# Trials of a Three-Helix Binder for an Actinomycete Ig-Like Domain

The target is an Ig-like domain-containing protein from Actinomycetes; the sequence shown may be one domain of it.

Target sequence: MRNSQLAPAIAGLGAALAMLAVPSAASAQSTSQTQTQTQAQAQAQALGVHRRSASCTSPSGQKINVSWGDGNVSTTVYFNNHCNQKRWVELKFVKQNHDFFWKCFSVNPRTSGKKKVDNSNPDQVVLTKKKTNC

Starting binder sequence: QEELTYEEFLERAAELLRRGNPSEETRDRVMQLLFQAQENQEENPEEQDEELLREFMRIEREFLASQEAESQ

Here is the predicted structure of the unmutated complex.
């Protein structure tokens, strides 16, 4: 009868199934993740429309949201910062010779708008609480 | 068609951006609407912004008309 006690503790086996369900999301990490709640939103990302969000420190439950699309010579980032604090949008661009650089801009609290950056197709976009990569 | 659902709008807008080869101006207008629609849905998920959807349909009509003129 003792075997049964370990079985309940090992009920974490169900977690293994959940891990299989999210293998690709593992790197997505806690940045609130899979914010794409619909299939249409996921399909848009596959077609070259990209989105990123990050939670505010305050107000609780609010976020900064950004989006951008593929481009040839520039990237326009559309944003709305619902946060009470300034947020940073940091874009990484990788050159053909594998050199990289960052371009960063800040977004004031409670501010929406767009900003054109003179490089296209960022390799990475990160939403930070303070200037980090520039 | 008089009414677009939010999901239909997202699909058609993404399709236009990826496969339609739109001008830079058209791309910017559509990207702006996509962003605004997502903002609206997060704020009021049960409401649709009829003006936004109507504006997209106008842009789409203009785009399709330009495509037809090129294929003559």
């Amino acid at each position: 009868m003792r075997n049964s006690q370990l079985a309940p503790a090992i009920a974490g086996l169900g977690a293994a199934l959940a891990m299989l369900a999210v293998p690709s999301a593992a790197s997505a990490q806690s940045t609130s993740q899979t914010q794409t709640q619909t299939q249409a939103q996921a399909q848009a990302q596959a077609l070259g429309v990209h989105r990123r969000s990050a939670s505010c420190t305050s107000p609780s439950g609010q976020k900064i949201n950004v989006s951008w699309g593929d481009g040839n010579v520039s990237t326009t980032v559309y944003f709305n910062n619902h946060c009470n604090q300034k947020r940073w949008v940091e874009l990484k661009f990788v050159k053909q010779n594998h050199d990289f650089f960052w371009k960063c801009f800040s977004v004031n609290p409670r501010t929406s708008g767009k900003k054109k950056v003179d490089n296209s197709n960022p390799d990475q976009v990160v939403l930070t609480k303070k200037k980090t990569n520039c | 068609q008089e009414e677009l659902t939010y999901e239909e709008f997202l699909e058609r807008a993404a399709e236009l951006l990826r496969r339609g080869n739109p001008s830079e101006e058209t791309r910017d207008r559509v990207m702006q609407l996509l962003f605004q629609a997502q903002e609206n849905q997060e704020e009021n998920p049960e409401e649709q912004d009829e003006e936004l959807l109507r504006e997209f349909m106008r842009i789409e009509r203009e785009f399709l008309a330009s495509q037809e003129a090129e294929s003559q």

All structures and binding outcomes described here are computed by a structure prediction model, not measured in a laboratory.

## 1. Glu11→Arg and Asp28→Trp

What happens to the starting design, the first reference, when two acidic residues are replaced together? Glu11, on the binder's helix 1, only grazes the target's Gln43. Asp28, on helix 2, hydrogen-bonds to the target's Tyr78 and forms a salt bridge with its Lys114. The swaps are Glu11→Arg and Asp28→Trp.

Result: The variant ranks far lower, so the reference is unchanged. The model no longer places the binder reliably, and no new contacts can be read. Loss of the negative charge facing Lys114 is a likely contributor, but the two swaps are not separated here.

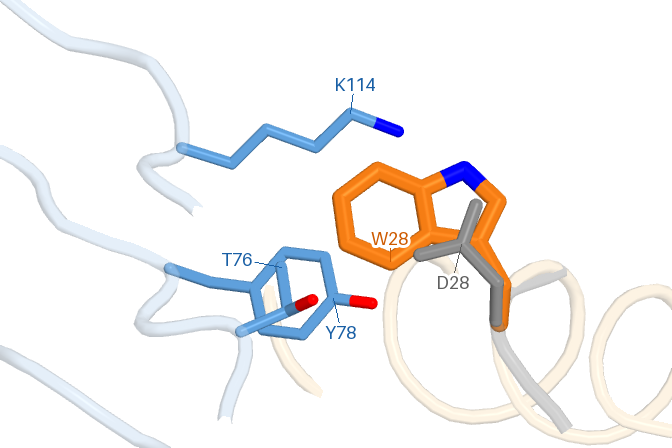
Close-up of Asp28→Trp, the variant laid onto the earlier design's pose, with the old side chain gray, the new one orange and the target's Thr76, Tyr78 and Lys114 blue. These views use one predicted model apiece and draw its polar contacts as dashes; the discussion ignores those that don't recur across predictions.

## 2. Glu15→Arg and Arg18→Gln

Can helix 1 of the binder exchange its charges near the target's Leu47? Glu15 lies at the edge of that leucine. Arg18 rests against it and also forms a salt bridge with the target's Asp70. The swaps are Glu15→Arg and Arg18→Gln.

Result: Predicted affinity increases, and both swaps enter the reference. Arg15 still makes only slight contact with Leu47, while Gln18 keeps its contact there but gives up the salt bridge. The contacts do not explain the gain, and neither swap can be credited alone.

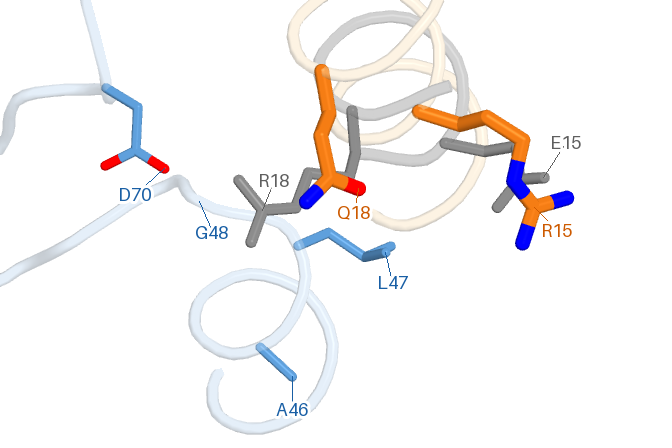
Close-up of Arg18→Gln and Glu15→Arg, with the target's Ala46, Leu47, Gly48 and Asp70.

## 3. Asp28→Glu, Phe35→Gly and Glu42→Tyr

How does helix 2 respond to three swaps along its length? Asp28 holds the target's Tyr78 and Lys114. Phe35 lies across the target's Asn65, Val66, Ser67, Tyr78, Phe79 and Asn80. Glu42 pairs with the target's Arg51 and hydrogen-bonds to Asn65. The swaps are Asp28→Glu, Phe35→Gly and Glu42→Tyr.

Result: This is a far poorer predicted binder, and the reference stays. The binder's placement becomes unreliable. Glycine has no side chain to fill the broad contact made by Phe35, which probably hurts, though the other two swaps may share the blame.

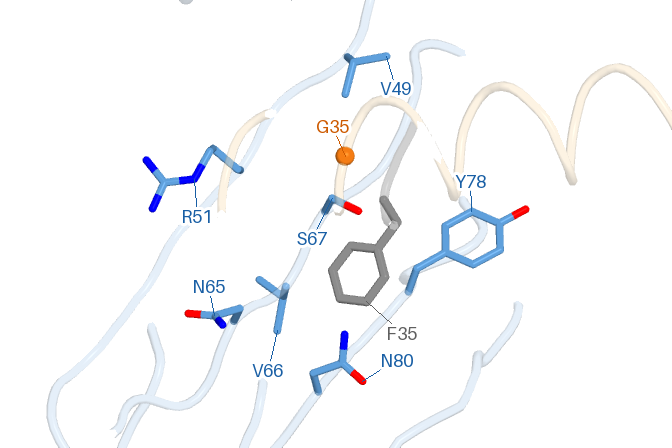
Close-up of Phe35→Gly, with the target's Val49, Arg51, Asn65, Val66, Ser67, Tyr78 and Asn80.

## 4. Asp28→Trp

What does tryptophan do at position 28 when it is the only change? In the reference, Asp28 on helix 2 still hydrogen-bonds to the target's Tyr78 and pairs with Lys114. The swap is Asp28→Trp.

Result: By the score, the variant is far inferior, and Asp28 is kept. Again no dependable placement emerges. This swap is enough by itself to undo the prediction, plausibly because a bulky, uncharged ring cannot replace a small acid beside a lysine.

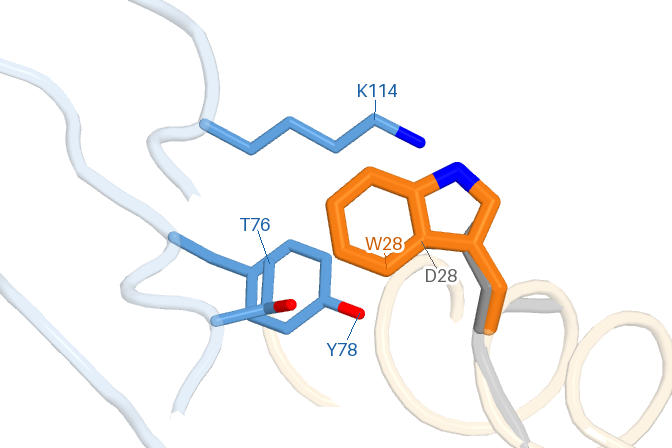
Close-up of Asp28→Trp, the variant laid onto the earlier design's pose, with the target's Thr76, Tyr78 and Lys114.

## 5. Phe35→Ser

Does position 35 need its large ring, or will a small polar side chain do? Phe35, midway along helix 2, covers the target's Asn65, Val66, Ser67, Tyr78, Phe79 and Asn80. The swap is Phe35→Ser.

Result: Predicted affinity decreases greatly, and Phe35 remains. Ser35 has only marginal contact with the target's Arg51 and Ser67, and the binder's Glu42 loses its hydrogen bond to Asn65. Serine is probably too small to cover the surface that the ring occupied.

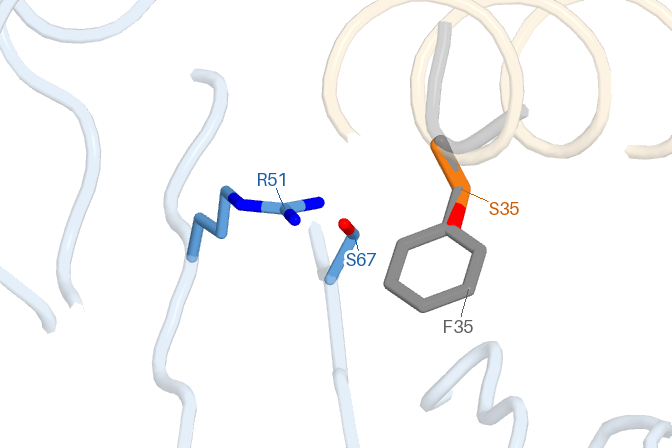
Close-up of Phe35→Ser, the old binder laid onto the new pose, with the target's Arg51 and Ser67.

## 6. Glu2→Gly, Gln32→Phe and Phe63→Tyr

What follows from one swap at the interface and two away from it? Gln32, on helix 2, lies against the target's Tyr78. Glu2, in a loop, and Phe63, on helix 3, have no steady contact with the target. The swaps are Glu2→Gly, Gln32→Phe and Phe63→Tyr.

Result: The variant ranks far below the reference, which carries on. Phe32 still meets Tyr78, but the binder moves on the target. Asp28 loses its salt bridge with Lys114, although its backbone now hydrogen-bonds to Tyr78. That lost charge pairing may matter, but which swap causes the shift is unresolved.

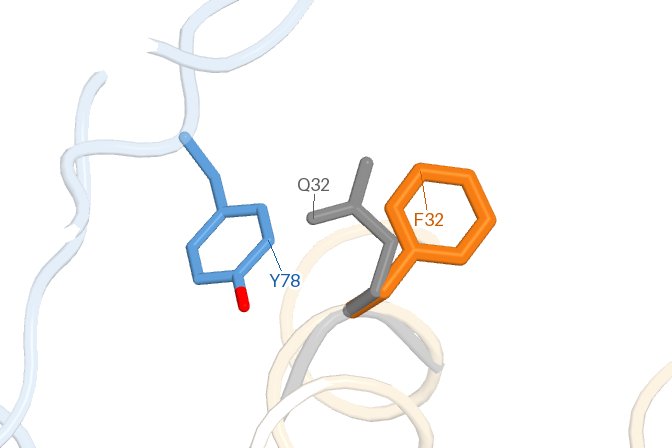
Close-up of Gln32→Phe, the old binder laid onto the new pose, with the target's Tyr78.

## 7. Glu39→Asp

Is an acid at position 39 sufficient, or does its length count? Glu39, on helix 2, hydrogen-bonds to the target's Asn65, Asn80 and His82 and also lies against Asn80. The swap is Glu39→Asp.

Result: It is a poorer predicted binder, by a plain rather than a large margin, and Glu39 stays. Asp39 keeps all of those contacts. Nearby, however, the binder's Gln38 loses a hydrogen bond to Arg51 and Glu42 loses one to Asn65. The shorter side chain may slightly change how the helix sits.

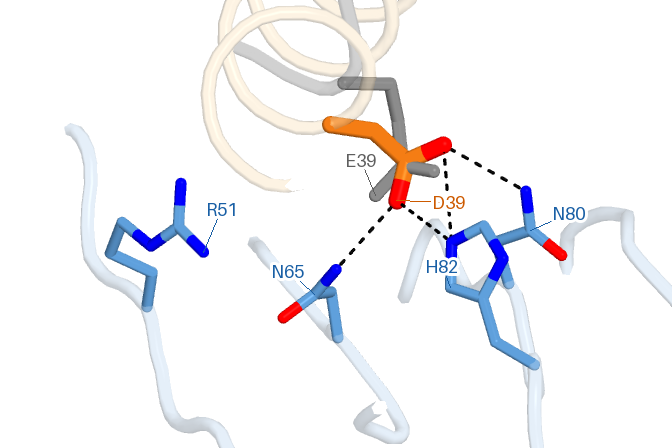
Close-up of Glu39→Asp, with the target's Arg51, Asn65, Asn80 and His82.

## 8. Gln32→Met and Glu39→Phe

Can two polar residues on helix 2 give way to hydrophobic ones? Gln32 touches the target's Tyr78, while Glu39 hydrogen-bonds to the target's Asn65, Asn80 and His82. The swaps are Gln32→Met and Glu39→Phe.

Result: Predicted affinity falls a long way, so neither swap is adopted. The model finds no trustworthy arrangement of the complex. Phenylalanine cannot form the side-chain hydrogen bonds of Glu39, a probable cost among these polar target residues, but the effect of Met32 is not isolated.

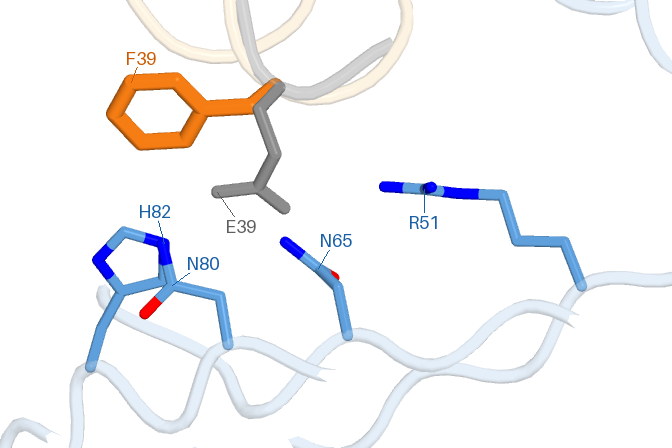
Close-up of Glu39→Phe, the variant laid onto the earlier design's pose, with the target's Arg51, Asn65, Asn80 and His82.

## 9. Ala14→Glu and Phe35→Met

What if a charge enters helix 1 while the ring on helix 2 becomes a flexible chain? Ala14 sits against the target's Leu47, and Phe35 spans the target's Asn65 through Ser67 and Tyr78 through Asn80. The swaps are Ala14→Glu and Phe35→Met.

Result: The pair is far inferior by the score, and the reference holds. Its placement on the target is uncertain. A charged side chain facing Leu47 and the loss of an aromatic ring are both plausible causes, and the trial cannot divide them.

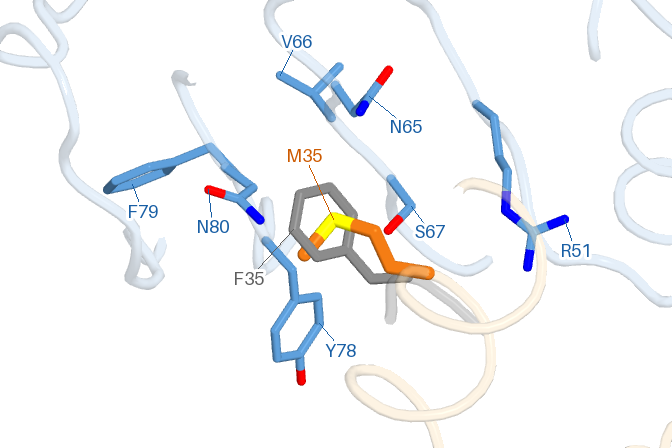
Close-up of Phe35→Met, with the target's Arg51, Asn65, Val66, Ser67, Tyr78, Phe79 and Asn80.

## 10. Arg15→Asn and Glu42→Leu

Do the charges at positions 15 and 42 matter? Arg15, on helix 1, makes slight contact with the target's Leu47. Glu42, on helix 2, pairs with the target's Arg51 and hydrogen-bonds to Asn65. The swaps are Arg15→Asn and Glu42→Leu.

Result: The variant ranks far lower and is set aside. No clear binding arrangement is predicted. Leucine can neither pair with Arg51 nor hydrogen-bond through its side chain, which is a reasonable suspicion, but Asn15 arrives with it.

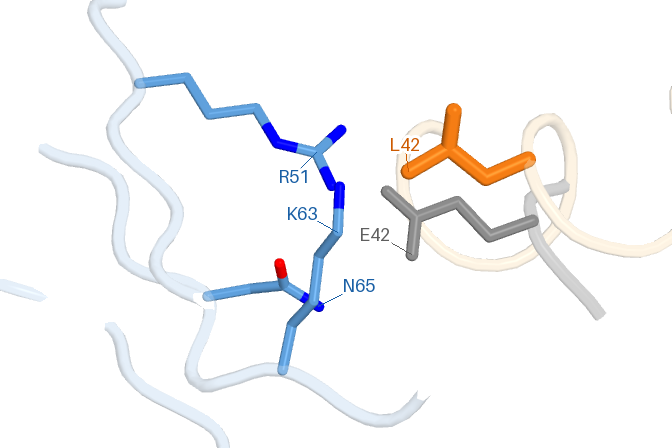
Close-up of Glu42→Leu, with the target's Arg51, Lys63 and Asn65.

## 11. Asp28→Pro

What does proline do at position 28 of helix 2? The aspartate there joins the target's Tyr78 by a hydrogen bond and Lys114 by a salt bridge. The swap is Asp28→Pro.

Result: This is a much poorer predicted binder, and the aspartate is retained. The backbone at Pro28 hydrogen-bonds to Tyr78, but the salt bridge is gone and the binder shifts. Proline removes the acid and also tends to disturb a helix, so either effect could contribute.

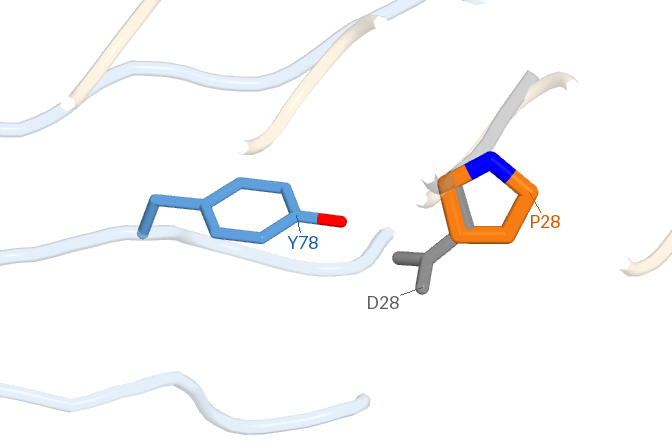
Close-up of Asp28→Pro, the old binder laid onto the new pose, with the target's Tyr78.

## 12. Gln18→Val and Glu42→Lys

How does the reference take a hydrophobic residue on helix 1 together with a reversed charge on helix 2? Gln18 rests against the target's Leu47. Glu42 pairs with the target's Arg51 and hydrogen-bonds to Asn65. The swaps are Gln18→Val and Glu42→Lys.

Result: Predicted affinity drops sharply, leaving the reference as it was. The binder has no reliable position in the model. Lys42 would put a positive charge near the target's Arg51, a likely source of repulsion, although Val18 cannot be cleared of blame.

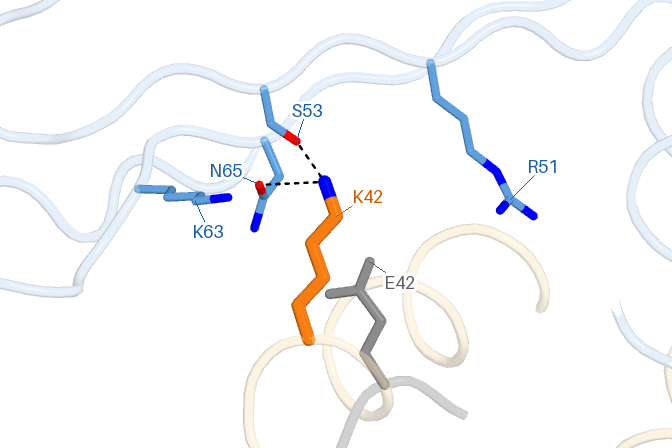
Close-up of Glu42→Lys, with the target's Arg51, Ser53, Lys63 and Asn65.

## 13. Arg15→Glu, Asp28→Arg and Pro45→Gln

What comes of two charge reversals and a loop change? Arg15 lies at the edge of the target's Leu47, Asp28 binds the target's Tyr78 and Lys114, and Pro45, in a loop, has no steady contact. The swaps are Arg15→Glu, Asp28→Arg and Pro45→Gln.

Result: By the score, the variant is far inferior, and none of the three is carried forward. Its pose cannot be trusted. Arginine at position 28 would face Lys114 with like charge, which probably works against binding, but the three effects remain entangled.

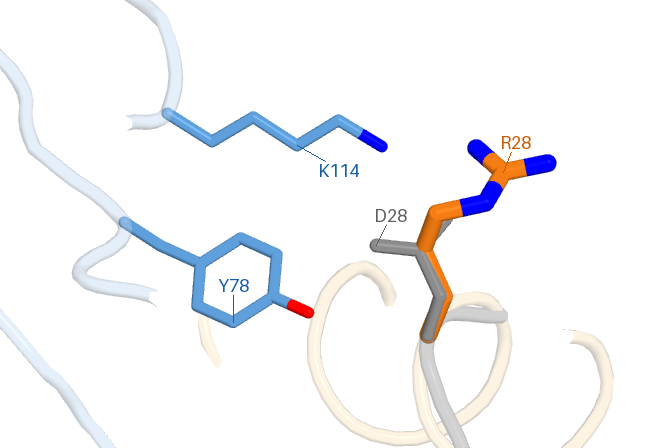
Close-up of Asp28→Arg, the variant laid onto the earlier design's pose, with the target's Tyr78 and Lys114.

## 14. Asp28→Met

Could an unbranched hydrophobic side chain serve at position 28? Asp28 still supplies the hydrogen bond to the target's Tyr78 and the salt bridge with Lys114. The swap is Asp28→Met.

Result: It ranks far lower, and Asp28 stays in the reference. The complex is again not predicted with confidence. Methionine carries no charge to pair with Lys114, the simplest likely reason for the loss.

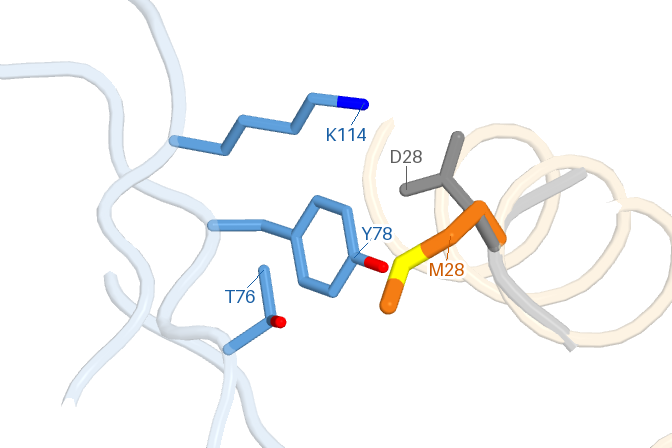
Close-up of Asp28→Met, the variant laid onto the earlier design's pose, with the target's Thr76, Tyr78 and Lys114.

## 15. Gln18→Arg, Phe35→His and Glu43→Gln

What do three swaps do when one restores the starting residue at position 18? Gln18 touches the target's Leu47. Phe35 covers the target's Asn65, Val66, Ser67, Tyr78, Phe79 and Asn80. Glu43, on helix 2, has no steady contact. The swaps are Gln18→Arg, Phe35→His and Glu43→Gln.

Result: The variant is a better predicted binder, and all three swaps join the reference. Arg18 regains the salt bridge with Asp70. His35 stays against Val66, Ser67, Tyr78 and Phe79 while hydrogen-bonding to Arg51, Ser67 and Asn80. Gln43 comes close to Gln62 and His82. An aromatic ring that is also polar may suit this mixed surface, but the gain belongs to the set.

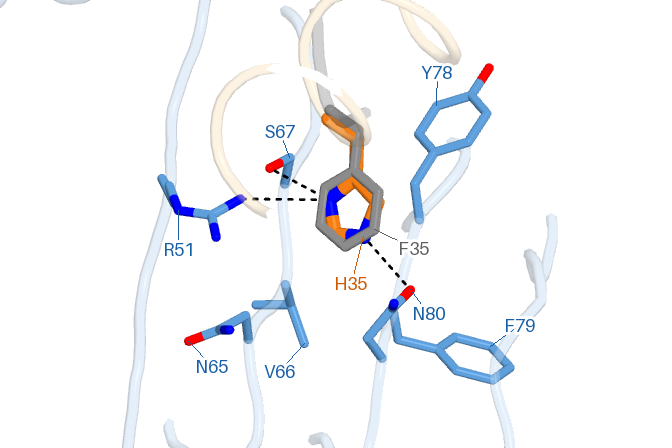
Close-up of Phe35→His, with the target's Arg51, Asn65, Val66, Ser67, Tyr78, Phe79 and Asn80.

## 16. Glu11→Val

What does a small hydrophobic residue do at position 11? Glu11, on helix 1, makes only light contact with the target's Gln43 and Leu47. The swap is Glu11→Val.

Result: Predicted affinity increases, and Val11 enters the reference. It now sits firmly against the target's Ala40 and Gln43. As the only swap, it accounts for the gain, probably because an uncharged side chain fits better beside Ala40.

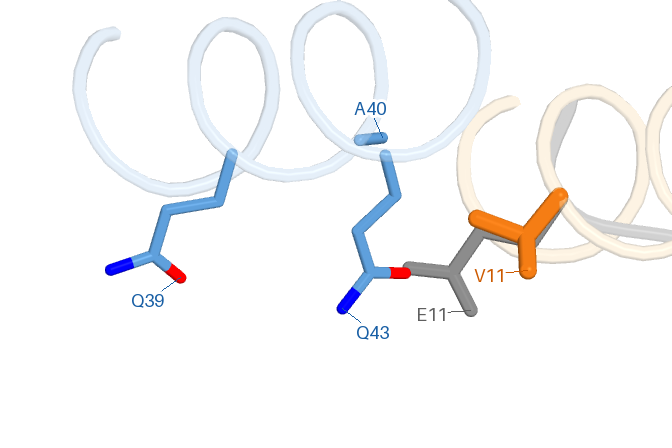
Close-up of Glu11→Val, with the target's Gln39, Ala40 and Gln43.

## 17. Leu17→Phe and Arg19→Pro

How do a larger side chain and a proline affect helix 1? Leu17 lightly meets the target's Val49, and Arg19 has no steady contact. The swaps are Leu17→Phe and Arg19→Pro.

Result: The variant ranks far lower, and the reference stands. Phe17 gains contact with Val49 and Gly69, but neighboring Arg18 loses both Leu47 and its salt bridge with Asp70. Proline may disturb the helix beside Arg18, though the swaps are not separated.

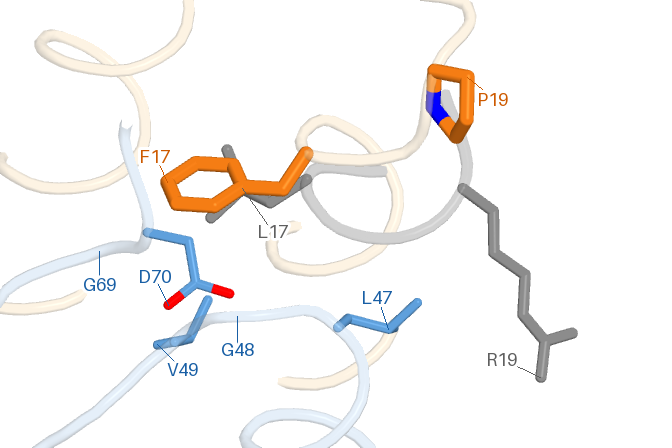
Close-up of Leu17→Phe and Arg19→Pro, the old binder laid onto the new pose, with the target's Leu47, Gly48, Val49, Gly69 and Asp70.

## The final design

The design from trial 16 is the overall best. It differs from the start by Glu11→Val, Glu15→Arg, Phe35→His and Glu43→Gln, and it ranks far higher, with a confidently predicted interface. Position 18 ends as the original arginine.

Final binder sequence: QEELTYEEFLVRAARLLRRGNPSEETRDRVMQLLHQAQENQEQNPEEQDEELLREFMRIEREFLASQEAESQ

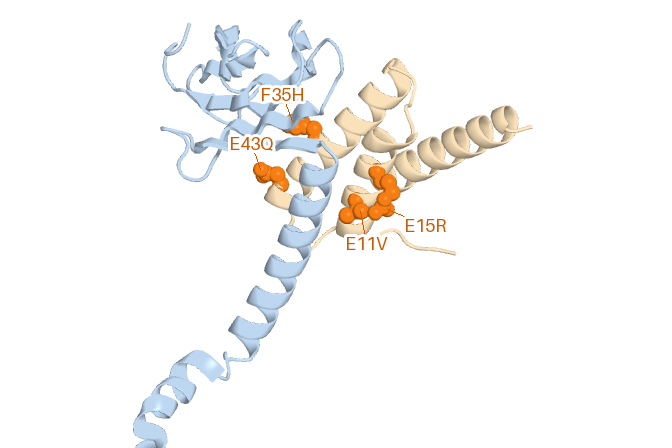
The whole final complex, with the target pale blue, the binder pale orange and the side chains that differ from the start shown as orange spheres.

## What this target wants from a binder

The predictions favor a binder with two cooperating helices. On helix 1, small or hydrophobic side chains at positions 10, 11 and 14 meet the target's Ala40, Ala44 and Leu47. Val11 has the clearest support because it was tried alone. Position 18 works as either arginine or glutamine within successful sets, so its salt bridge with Asp70 looks useful but not essential.

On helix 2, position 28 calls for aspartate facing Lys114 and Tyr78. Tryptophan, methionine and proline each fail there alone; glutamate and arginine fail only in company, so their own effects are less certain. Position 35 favors an aromatic ring: phenylalanine serves well, and histidine belongs to an improved set. Serine alone is far worse, and glycine and methionine appear only in losing combinations.

Glutamate is preferred at position 39, where even aspartate costs something. It also looks right at position 42, near Arg51, Lys63 and Asn65, although every replacement there came with another swap. Met31, resting on Val49, Trp68 and Tyr78, was never varied, so its importance is only suggested by its contacts.

The predictions advise against removing the acid at position 28 or shrinking the side chain at position 35. They also urge caution with proline inside the helices and with positive charge near Arg51 and Lys114. Added contact is not enough by itself: Phe17 gains some in a variant that still ranks far lower. Whether any of these designs binds in reality remains unknown.